Designing an antibody Fv against a viral A-type inclusion protein from Emticicia

Target sequence: MKALLYILLAVITFSCANKYAEEAAKLKTETFKLHDEIMPVSMELETYRNKVMKKAETMDSTAKNQALEISKQLDQAYTDMEAWMPKLGDAADMKDGQEKVTALTELKAEGNKLKQKTIDARKKAEDFLK

Starting heavy chain (HC) and light chain (LC), each numbered sequentially: VH: QVQLQESGPGLVKPSETLSLTCTVSGFSVEYHYLHWVRQAPGKGLEWLGVIVIGGSTFYNTPFTSRLTISVDTSKNQFSLKLSSVTAADTAVYYCARAYISYLDHWGQGTLVTVSS VL: EIVLTQSPDFQSVTPKEKVTITCRASQSVGSRLHWYQQKPDQSPKLLIKHATELESGIPSRFSGSGSGTDFTLTINSLEAEDAATYYCQQATLFLMTFGQGTKLEIK

Predicted complex (target, then binder):
């Protein structure tokens, strides 16, 4: 009777541990995919900022103010990427469990927002440079 | 506790391949940005390259044809190979971990001398 | 490619003096400029990140300032243990460049 209870409890705890590990692995794969999608764009942002500011040097004050705003958005997207990327490795190194799943869930959500922010900033720079 | 330690031969003959290994503890090599930096005797720091999450590598321009950086996740190590070495490649070689744009942890460094 | 030029290359200094080291980037790097200290026969150590942020455990006599292309590392009251070579470093994300270094020696 007691041996059967120990076997049942071990199966339940093993099942819960596997569930968190499986969910963390899925979230890690999805979040690292976001990293791979965003990284090439982030590498271009300083170049875009320099081009935007260079073009604006010969334009009127309205265009110069627009270039400054685009430059701020490019810098913010770059800074957000710089803050986000290291958290991925730290979260991936956590022990399996609910805390790791929570951390990766939040990082995935941040990554989706960062992807949109990064693409939007590049688009504004591209439109300005047309 | 995050630690990095370089290992490999201290002497390499000209035209051969310099090969170094960085053994790490306190973190997993596949989840971090890992760099090699070198310093010729009496000279400044020279960035060589990085291996990033996902395994992509980026090398400083002068080294693109000679440098290979790789990871071995089973041993928690990453490595440097520099082919066709000359005396100009004599340096202390450092492995380091980045917090993306800056290097927050460094190995102790290992001197590699290129000499006949 | 971004080139970082430090000044001076070398300075002989007296304890308790204020020491200023400059770093100039060939194009704007915003605030993404970092400083390292390397004592003789040791690995470099991060001092200042993002131009002005002191790394944990670094004495408050160290400070950084600047943005864009012109950056300054200041040691407000030099200690003998601060004799070292100092490097600025920038990164375009994770692609790095170092300045040539500034060596401080005690008189």
């Amino acid at each position: 009777m007691k041996a059967l209870l120990y076997i049942l409890l071990a199966v339940i705890t093993f099942s819960c541990a596997n569930k968190y590990a499986e969910e963390a692995a899925k979230l890690k794969t999805e979040t690292f995919k976001l990293h791979d999608e965003i990284m090439p764009v982030s590498m271009e942002l300083e170049t875009y900022r320099n081009k935007v500011m260079k073009k604006a040097e010969t334009m009127d004050s309205t265009a110069k103010n627009q270039a400054l705003e685009i430059s701020k958005q490019l810098d913010q997207a770059y800074t957000d990427m710089e803050a986000w990327m290291p958290k991925l490795g730290d979260a991936a190194d956590m022990k399996d469990g609910q805390e790791k799943v929570t951390a990766l869930t939040e990082l995935k959500a941040e990554g989706n927002k960062l992807k949109q922010k990064t693409i939007d900033a590049r688009k504004k720079a591209e439109d300005f440079l047309k | 506790q995050v630690q990095l330690q370089e290992s490999g031969p201290g002497l390499v003959k000209p035209s051969e391949t310099l090969s170094l290994t960085c053994t790490v503890s306190g973190f997993s090599v596949e989840y971090h940005y890992l760099h090699w930096v070198r310093q010729a005797p009496g000279k400044g720091l020279e960035w060589l390259g990085v291996i990033v999450i996902g395994g992509s590598t980026f090398y400083n321009t002068p080294f693109t044809s000679r440098l290979t950086i790789s990871v071995d996740t089973s041993k928690n190590q990453f490595s440097l190979k520099l082919s066709s070495v000359t005396a100009a490649d004599t340096a202390v070689y450092y492995c380091a971990r980045a917090y993306i744009s800056y290097l927050d942890h460094w190995g102790q460094g290992t001197l590699v001398t290129v000499s006949s | 490619e971004i080139v970082l030029t430090q000044s001076p290359d070398f300075q002989s200094v007296t304890p308790k003096e204020k020491v200023t080291i400059t770093c100039r980037a060939s194009q704007s790097v915003g605030s993404r400029l970092h400083w390292y200290q390397q004592k003789p026969d040791q690995s470099p150590k991060l001092l200042i990140k993002h131009a002005t942020e002191l790394e944990s455990g670094i004495p408050s006599r160290f400070s950084g300032s600047g943005s864009g292309t012109d950056f300054t590392l200041t040691i407000n009251s030099l200690e003998a243990e601060d004799a070292a070579t100092y490097y600025c470093q920038q990164a375009t994300l994770f692609l790095m460049t170092f300045g040539q270094g500034t060596k401080l020696e005690i008189k």

Every structure here is predicted, and every outcome is computed from those structures rather than measured.

Candidate 1. HC S28 hydrogen-bonds to target D93, and LC F94 rests against target M39, M43 and M85. What happens with HC S28→Y and LC F94→Y? Result: The ranking hardly moves, and neither replacement is kept. HC Y28 retains the backbone bond to D93 but trades the side-chain bond for packing, while LC Y94 loses M85. These small changes may offset each other.

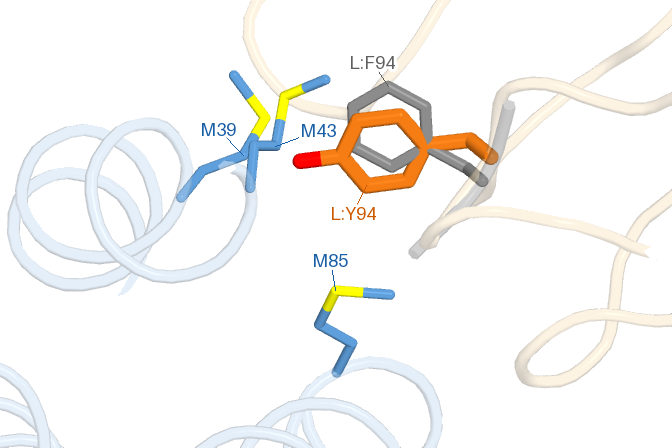
LC F94→Y beside target M39, M43 and M85, with the old side chain gray, the new one orange and target residues blue. Throughout, dashed lines are the polar contacts of just the one model drawn; the description keeps to bonds found in a majority of the models.

Candidate 2. HC Y31 hydrogen-bonds to target K28 and touches F32, G89 and A92, while HC I100 covers target E82, M85 and P86. LC V29 grazes target E46, and LC R32 meets target Y78 near the like-charged R49. How do HC Y31→M and I100→W fare with LC V29→K and R32→H? Result: This candidate ranks far worse and is dropped. It cannot be placed reliably on the target, so contacts offer no explanation.

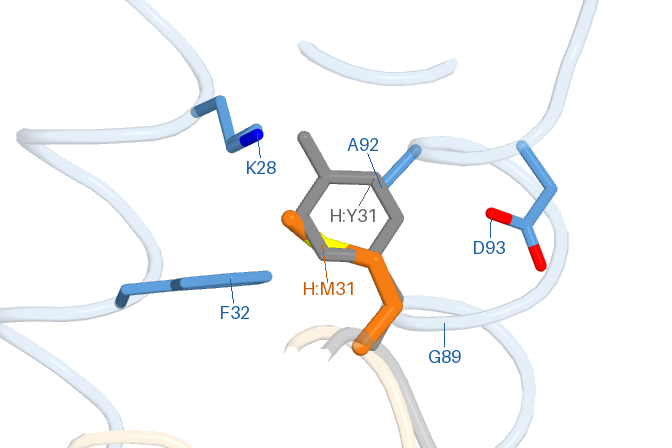
HC Y31→M with target K28, F32, G89 and A92.

Candidate 3. HC Y33 hydrogen-bonds to target H35 and touches M85, and the LC A91 backbone bonds to target Y78. What follows from HC Y33→L and LC A91→F? Result: The pair ranks far worse, so the starting design stays. Both bonds disappear as HC L33 meets target M39 and LC F91 meets target M43. Several other contacts shift, suggesting a disturbed fit.

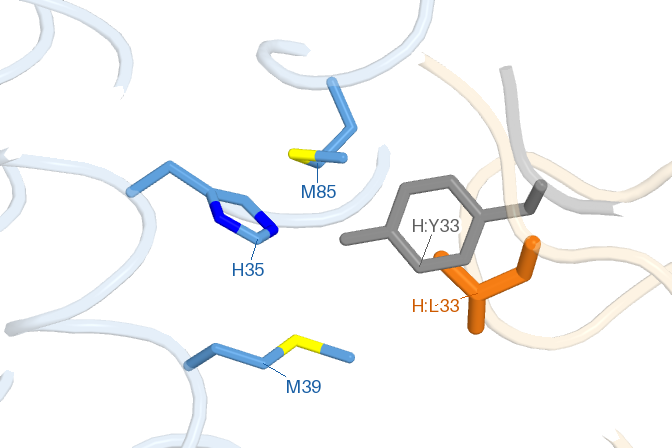
HC Y33→L with target H35, M39 and M85.

Candidate 4. HC Y31 bonds to target K28, the LC S28 backbone to target R49, and LC T92 to target E46; LC L95 skims target M43. What about HC Y31→W with LC S28→D, T92→S and L95→D? Result: They rank far worse and are discarded. HC W31 still packs, and LC D28 keeps its backbone bond, but hydrogen bonds to target K28, E46 and D93 are lost. Tryptophan may be too bulky, and LC D95 adds a charge with no steady target partner.

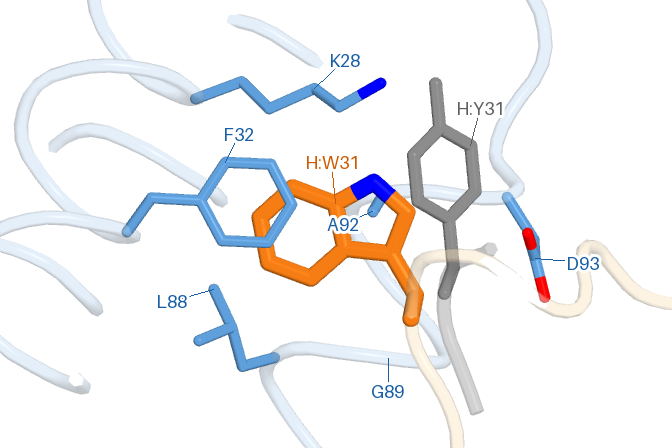
HC Y31→W with target K28, F32, L88 and A92.

Candidate 5. HC I100 lies against target E82, M85 and P86, and LC T92 bonds to target E46. How do HC I100→W and LC T92→Y compare? Result: They rank about level with the start and are not retained. HC W100 spreads across target M39, Y78, M81, E82 and M85, bonding to Y78, while LC Y92 only packs against E46. Broader contact alone apparently gives no advantage.

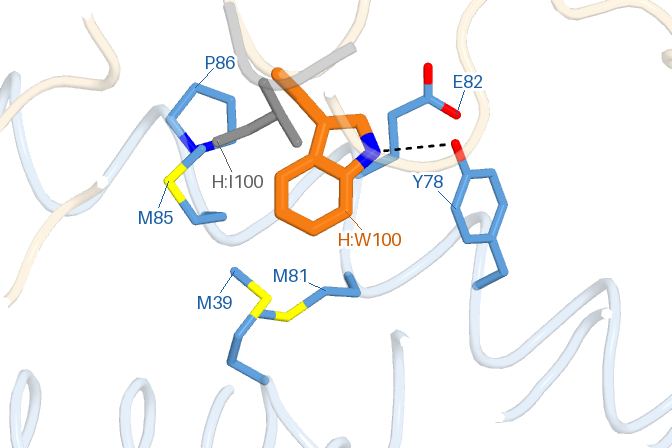
HC I100→W with target M39, Y78, M81, E82 and M85.

Candidate 6. HC I100 and LC T92 have those same contacts, and LC G30 grazes target R49. What comes of HC I100→D with LC G30→I and T92→S? Result: The candidate ranks better and becomes the best design so far. LC I30 reaches target D75, LC S92 keeps the E46 bond, and HC D100 touches only target E82, which loses its bonds to HC S101 and LC H50. The added isoleucine packing may help, but no replacement is tested alone.

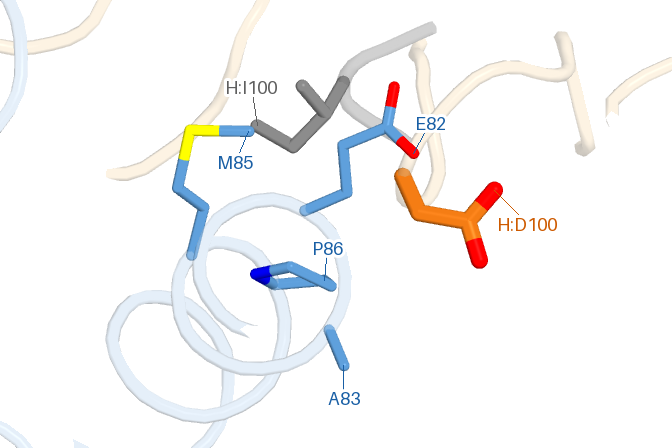
HC I100→D with target E82, M85 and P86.

Candidate 7. HC Y31 bonds to target K28, and HC I53 sits against target F32 and H35. HC V52 and LC A91 lightly touch target M39 and Y78, respectively. Where do HC Y31→R, V52→G and I53→L with LC A91→R rank? Result: They rank far worse, leaving candidate 6 in place. No dependable binding arrangement is predicted, so the cause remains open.

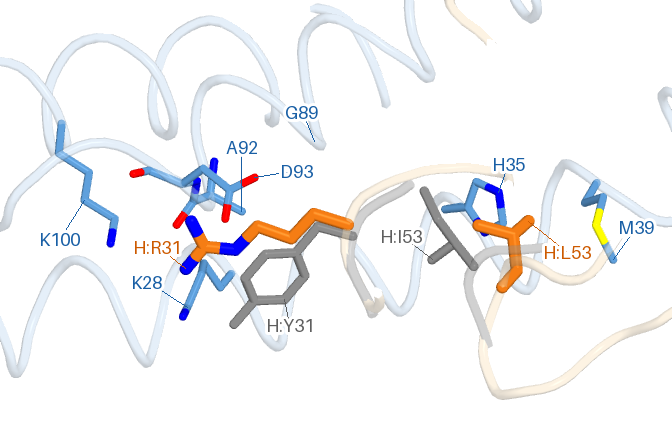
HC Y31→R and I53→L, overlaid on the earlier design's pose, with target K28, H35, M39 and A92.

Candidate 8. HC E30 brushes target F32, while LC L93 contacts target M43 and Y78, bonding to the latter through its backbone. What do HC E30→L and LC L93→K do? Result: The pair ranks worse and is set aside. LC K93 keeps the backbone bond and adds one to target T47 but loses the packing, and HC L30 makes no lasting contact. A charged side chain probably suits this nonpolar patch less well, though HC S28 also loses a bond to target D93.

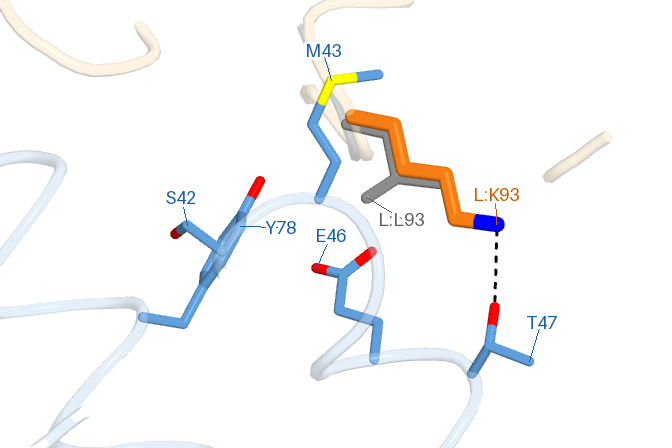
LC L93→K with target M43, T47 and Y78.

Candidate 9. HC Y31, HC H32 and LC S92 hydrogen-bond to target K28, D93 and E46, respectively. How does the design respond to HC Y31→F and H32→R with LC S92→V? Result: Its rank is essentially unchanged, and candidate 6 stays. HC R32 forms salt bridges with target D90 and D93, while HC F31 and LC V92 pack without their predecessors' hydrogen bonds. Gains and losses may cancel.

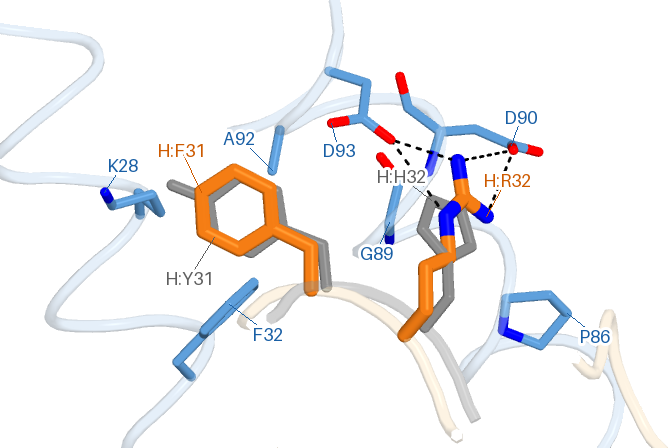
HC Y31→F and H32→R with target K28, F32, D90 and D93.

Candidate 10. HC S28 and H32 both bond to target D93, and H32 also touches target G89. What is the effect of HC S28→Y with H32→R? Result: Together they rank better, and both are carried forward. HC Y28 lies against D93, while HC R32 bridges to target D90 and D93 and bonds to the G89 backbone. HC Y99 gains a bond to D90. Arginine plausibly complements this acidic patch, although each replacement also appears in an earlier tie.

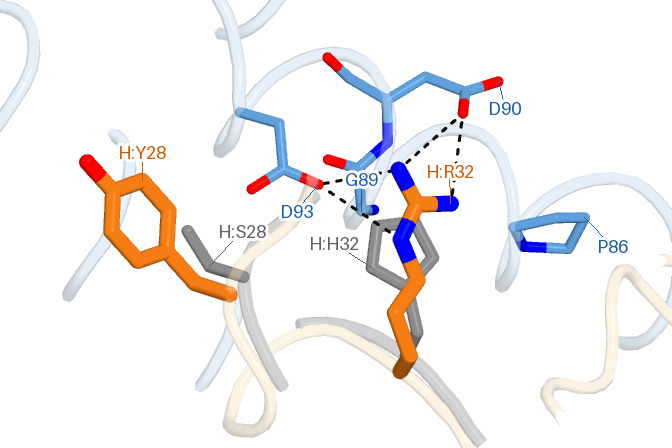
HC H32→R and S28→Y with target G89, D90 and D93.

Candidate 11. HC S101 scarcely reaches target E82, and LC L93 rests on target M43 and Y78. What changes with HC S101→R and LC L93→Y? Result: The candidate roughly ties with the best design so far and is not adopted. HC R101 forms a salt bridge with E82, and LC Y93 adds target M39, S42 and M81. However, HC D100 and LC I30 lose their packing, perhaps offsetting the gains.

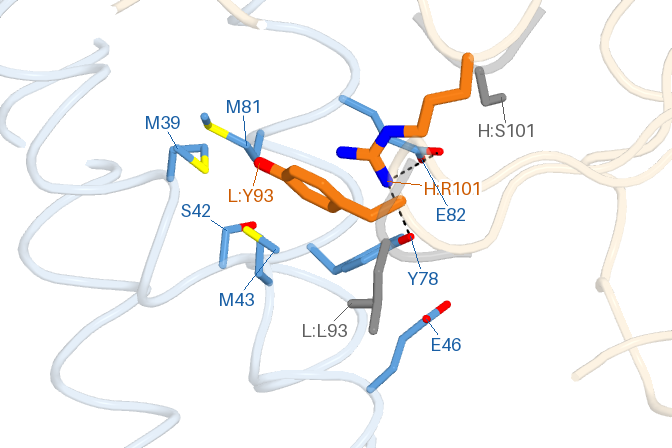
LC L93→Y and HC S101→R with target M39, M43, Y78 and E82.

Candidate 12. HC I53 contacts target F32 and H35, and LC I30 contacts target D75. How do HC I53→T and LC I30→D fare? Result: There is little difference in rank, so candidate 10 stays. HC T53 keeps F32 and hydrogen-bonds to H35, possibly compensating for LC D30 having no stable contact.

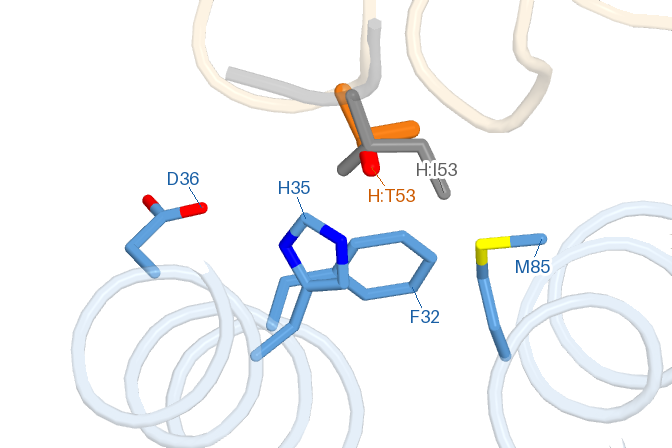
HC I53→T with target F32, H35 and D36.

Candidate 13. HC Y31 and I53 touch target F32, HC R32 pairs with target D90 and D93, and HC Y33 bonds to target H35. What follows from HC Y31→I, R32→Q, Y33→N and I53→W? Result: The set ranks far worse and is rejected. The model gives no trustworthy placement, though removing two aromatic rings and a paired charge from one loop is a plausible cause.

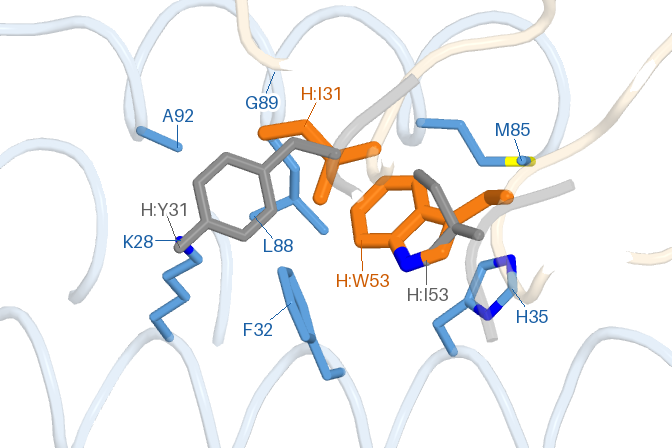
HC Y31→I and I53→W with target K28, F32, H35 and A92.

Candidate 14. HC I53 lies against target F32 and H35, and HC F58 against target M43. What about HC I53→R with F58→L? Result: This pair ranks far worse and is not kept. Both positions retain their partners, and HC R53 adds a salt bridge to target D36, while LC I30 loses target D75. These contacts do not explain so large a drop.

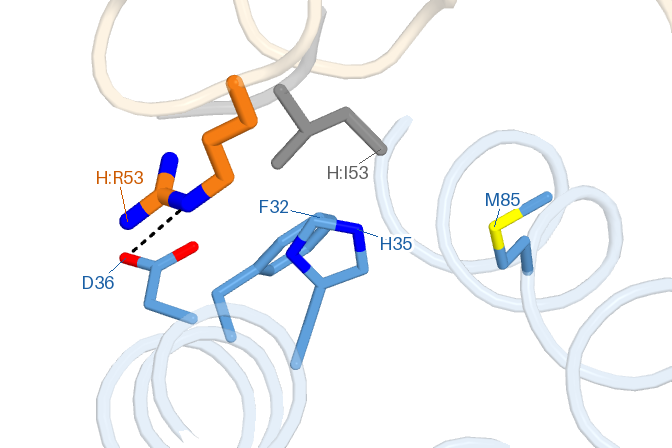
HC I53→R with target F32, H35 and D36.

Candidate 15. HC Y31 contacts target K28, F32 and A92, HC R32 pairs with target D90 and D93, and LC R32 pairs with target E82. Where do HC Y31→I and R32→H with LC R32→H land? Result: They rank far worse, and candidate 10 remains. HC I31 loses K28, and both histidines make hydrogen bonds but no salt bridges. Losing the ring and the charge pairing may both matter.

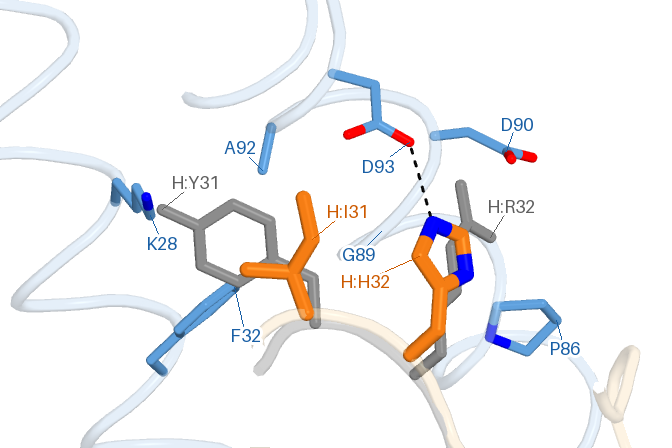
HC Y31→I and R32→H with target K28, F32, D90 and D93.

Candidate 16. HC Y31, Y33 and Y99 hydrogen-bond to target K28, H35 and D90, respectively, and LC F94 touches target M43. What happens with HC Y31→F, Y33→R and Y99→R plus LC F94→P? Result: The combination ranks better, and all four replacements are kept. HC R99 forms a salt bridge with D90. HC F31 keeps its packing, HC R33 touches target M85, and LC P94 retains M43, while LC L93 gains target M39 and M85. The new charge pair and packing may outweigh the lost bonds to K28 and H35.

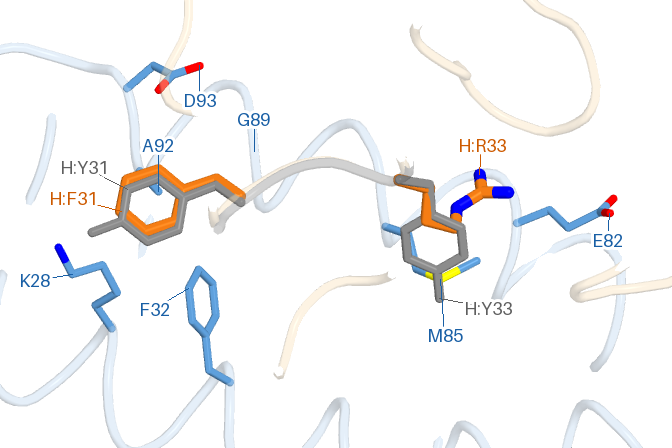
HC Y31→F and Y33→R with target K28, F32, M85 and A92.

Candidate 16 is the best overall, ranking far better than the start with a confidently predicted interface. It carries HC S28→Y, Y31→F, H32→R, Y33→R, Y99→R and I100→D, and LC G30→I, T92→S and F94→P.

Final sequence: VH: QVQLQESGPGLVKPSETLSLTCTVSGFYVEFRRLHWVRQAPGKGLEWLGVIVIGGSTFYNTPFTSRLTISVDTSKNQFSLKLSSVTAADTAVYYCARARDSYLDHWGQGTLVTVSS VL: EIVLTQSPDFQSVTPKEKVTITCRASQSVISRLHWYQQKPDQSPKLLIKHATELESGIPSRFSGSGSGTDFTLTINSLEAEDAATYYCQQASLPLMTFGQGTKLEIK

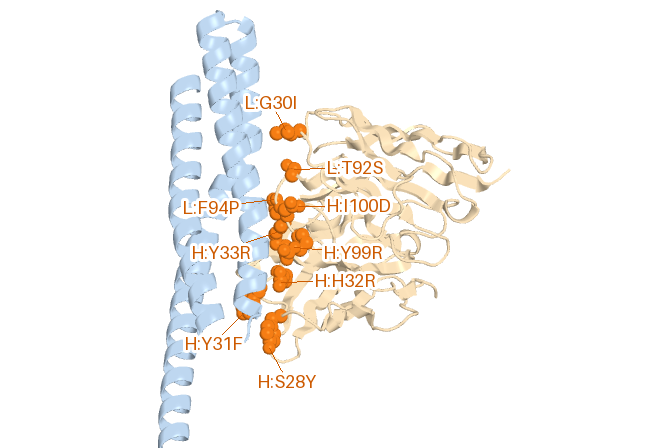
The whole final complex, with the target pale blue, the binder pale orange and side chains that differ from the start as orange spheres.

The predictions favor positive charge facing the acidic residues of this helical target: arginines at HC 32 and 99 for the D90 and D93 patch, and at LC 32 for target E46 and E82. They also favor tyrosine or phenylalanine at HC 31, against target K28, F32 and A92. Nonpolar packing comes from HC I53 on target F32 and H35, HC F58 and LC P94 on target M43, and LC L93 on target M39, Y78 and M85. Threonine appears tolerated at HC 53, as does tyrosine at LC 93. HC Y28, LC I30 and LC S92 add contacts with target D93, D75 and E46, respectively.

Because replacements always come in groups, each preference is an inference. The predictions disfavor combinations that put methionine, isoleucine, arginine or tryptophan at HC 31, a bulky residue at LC 91, or lysine at LC 93, as well as HC R53 paired with L58. An extra salt bridge or wider contact does not by itself ensure stronger predicted binding.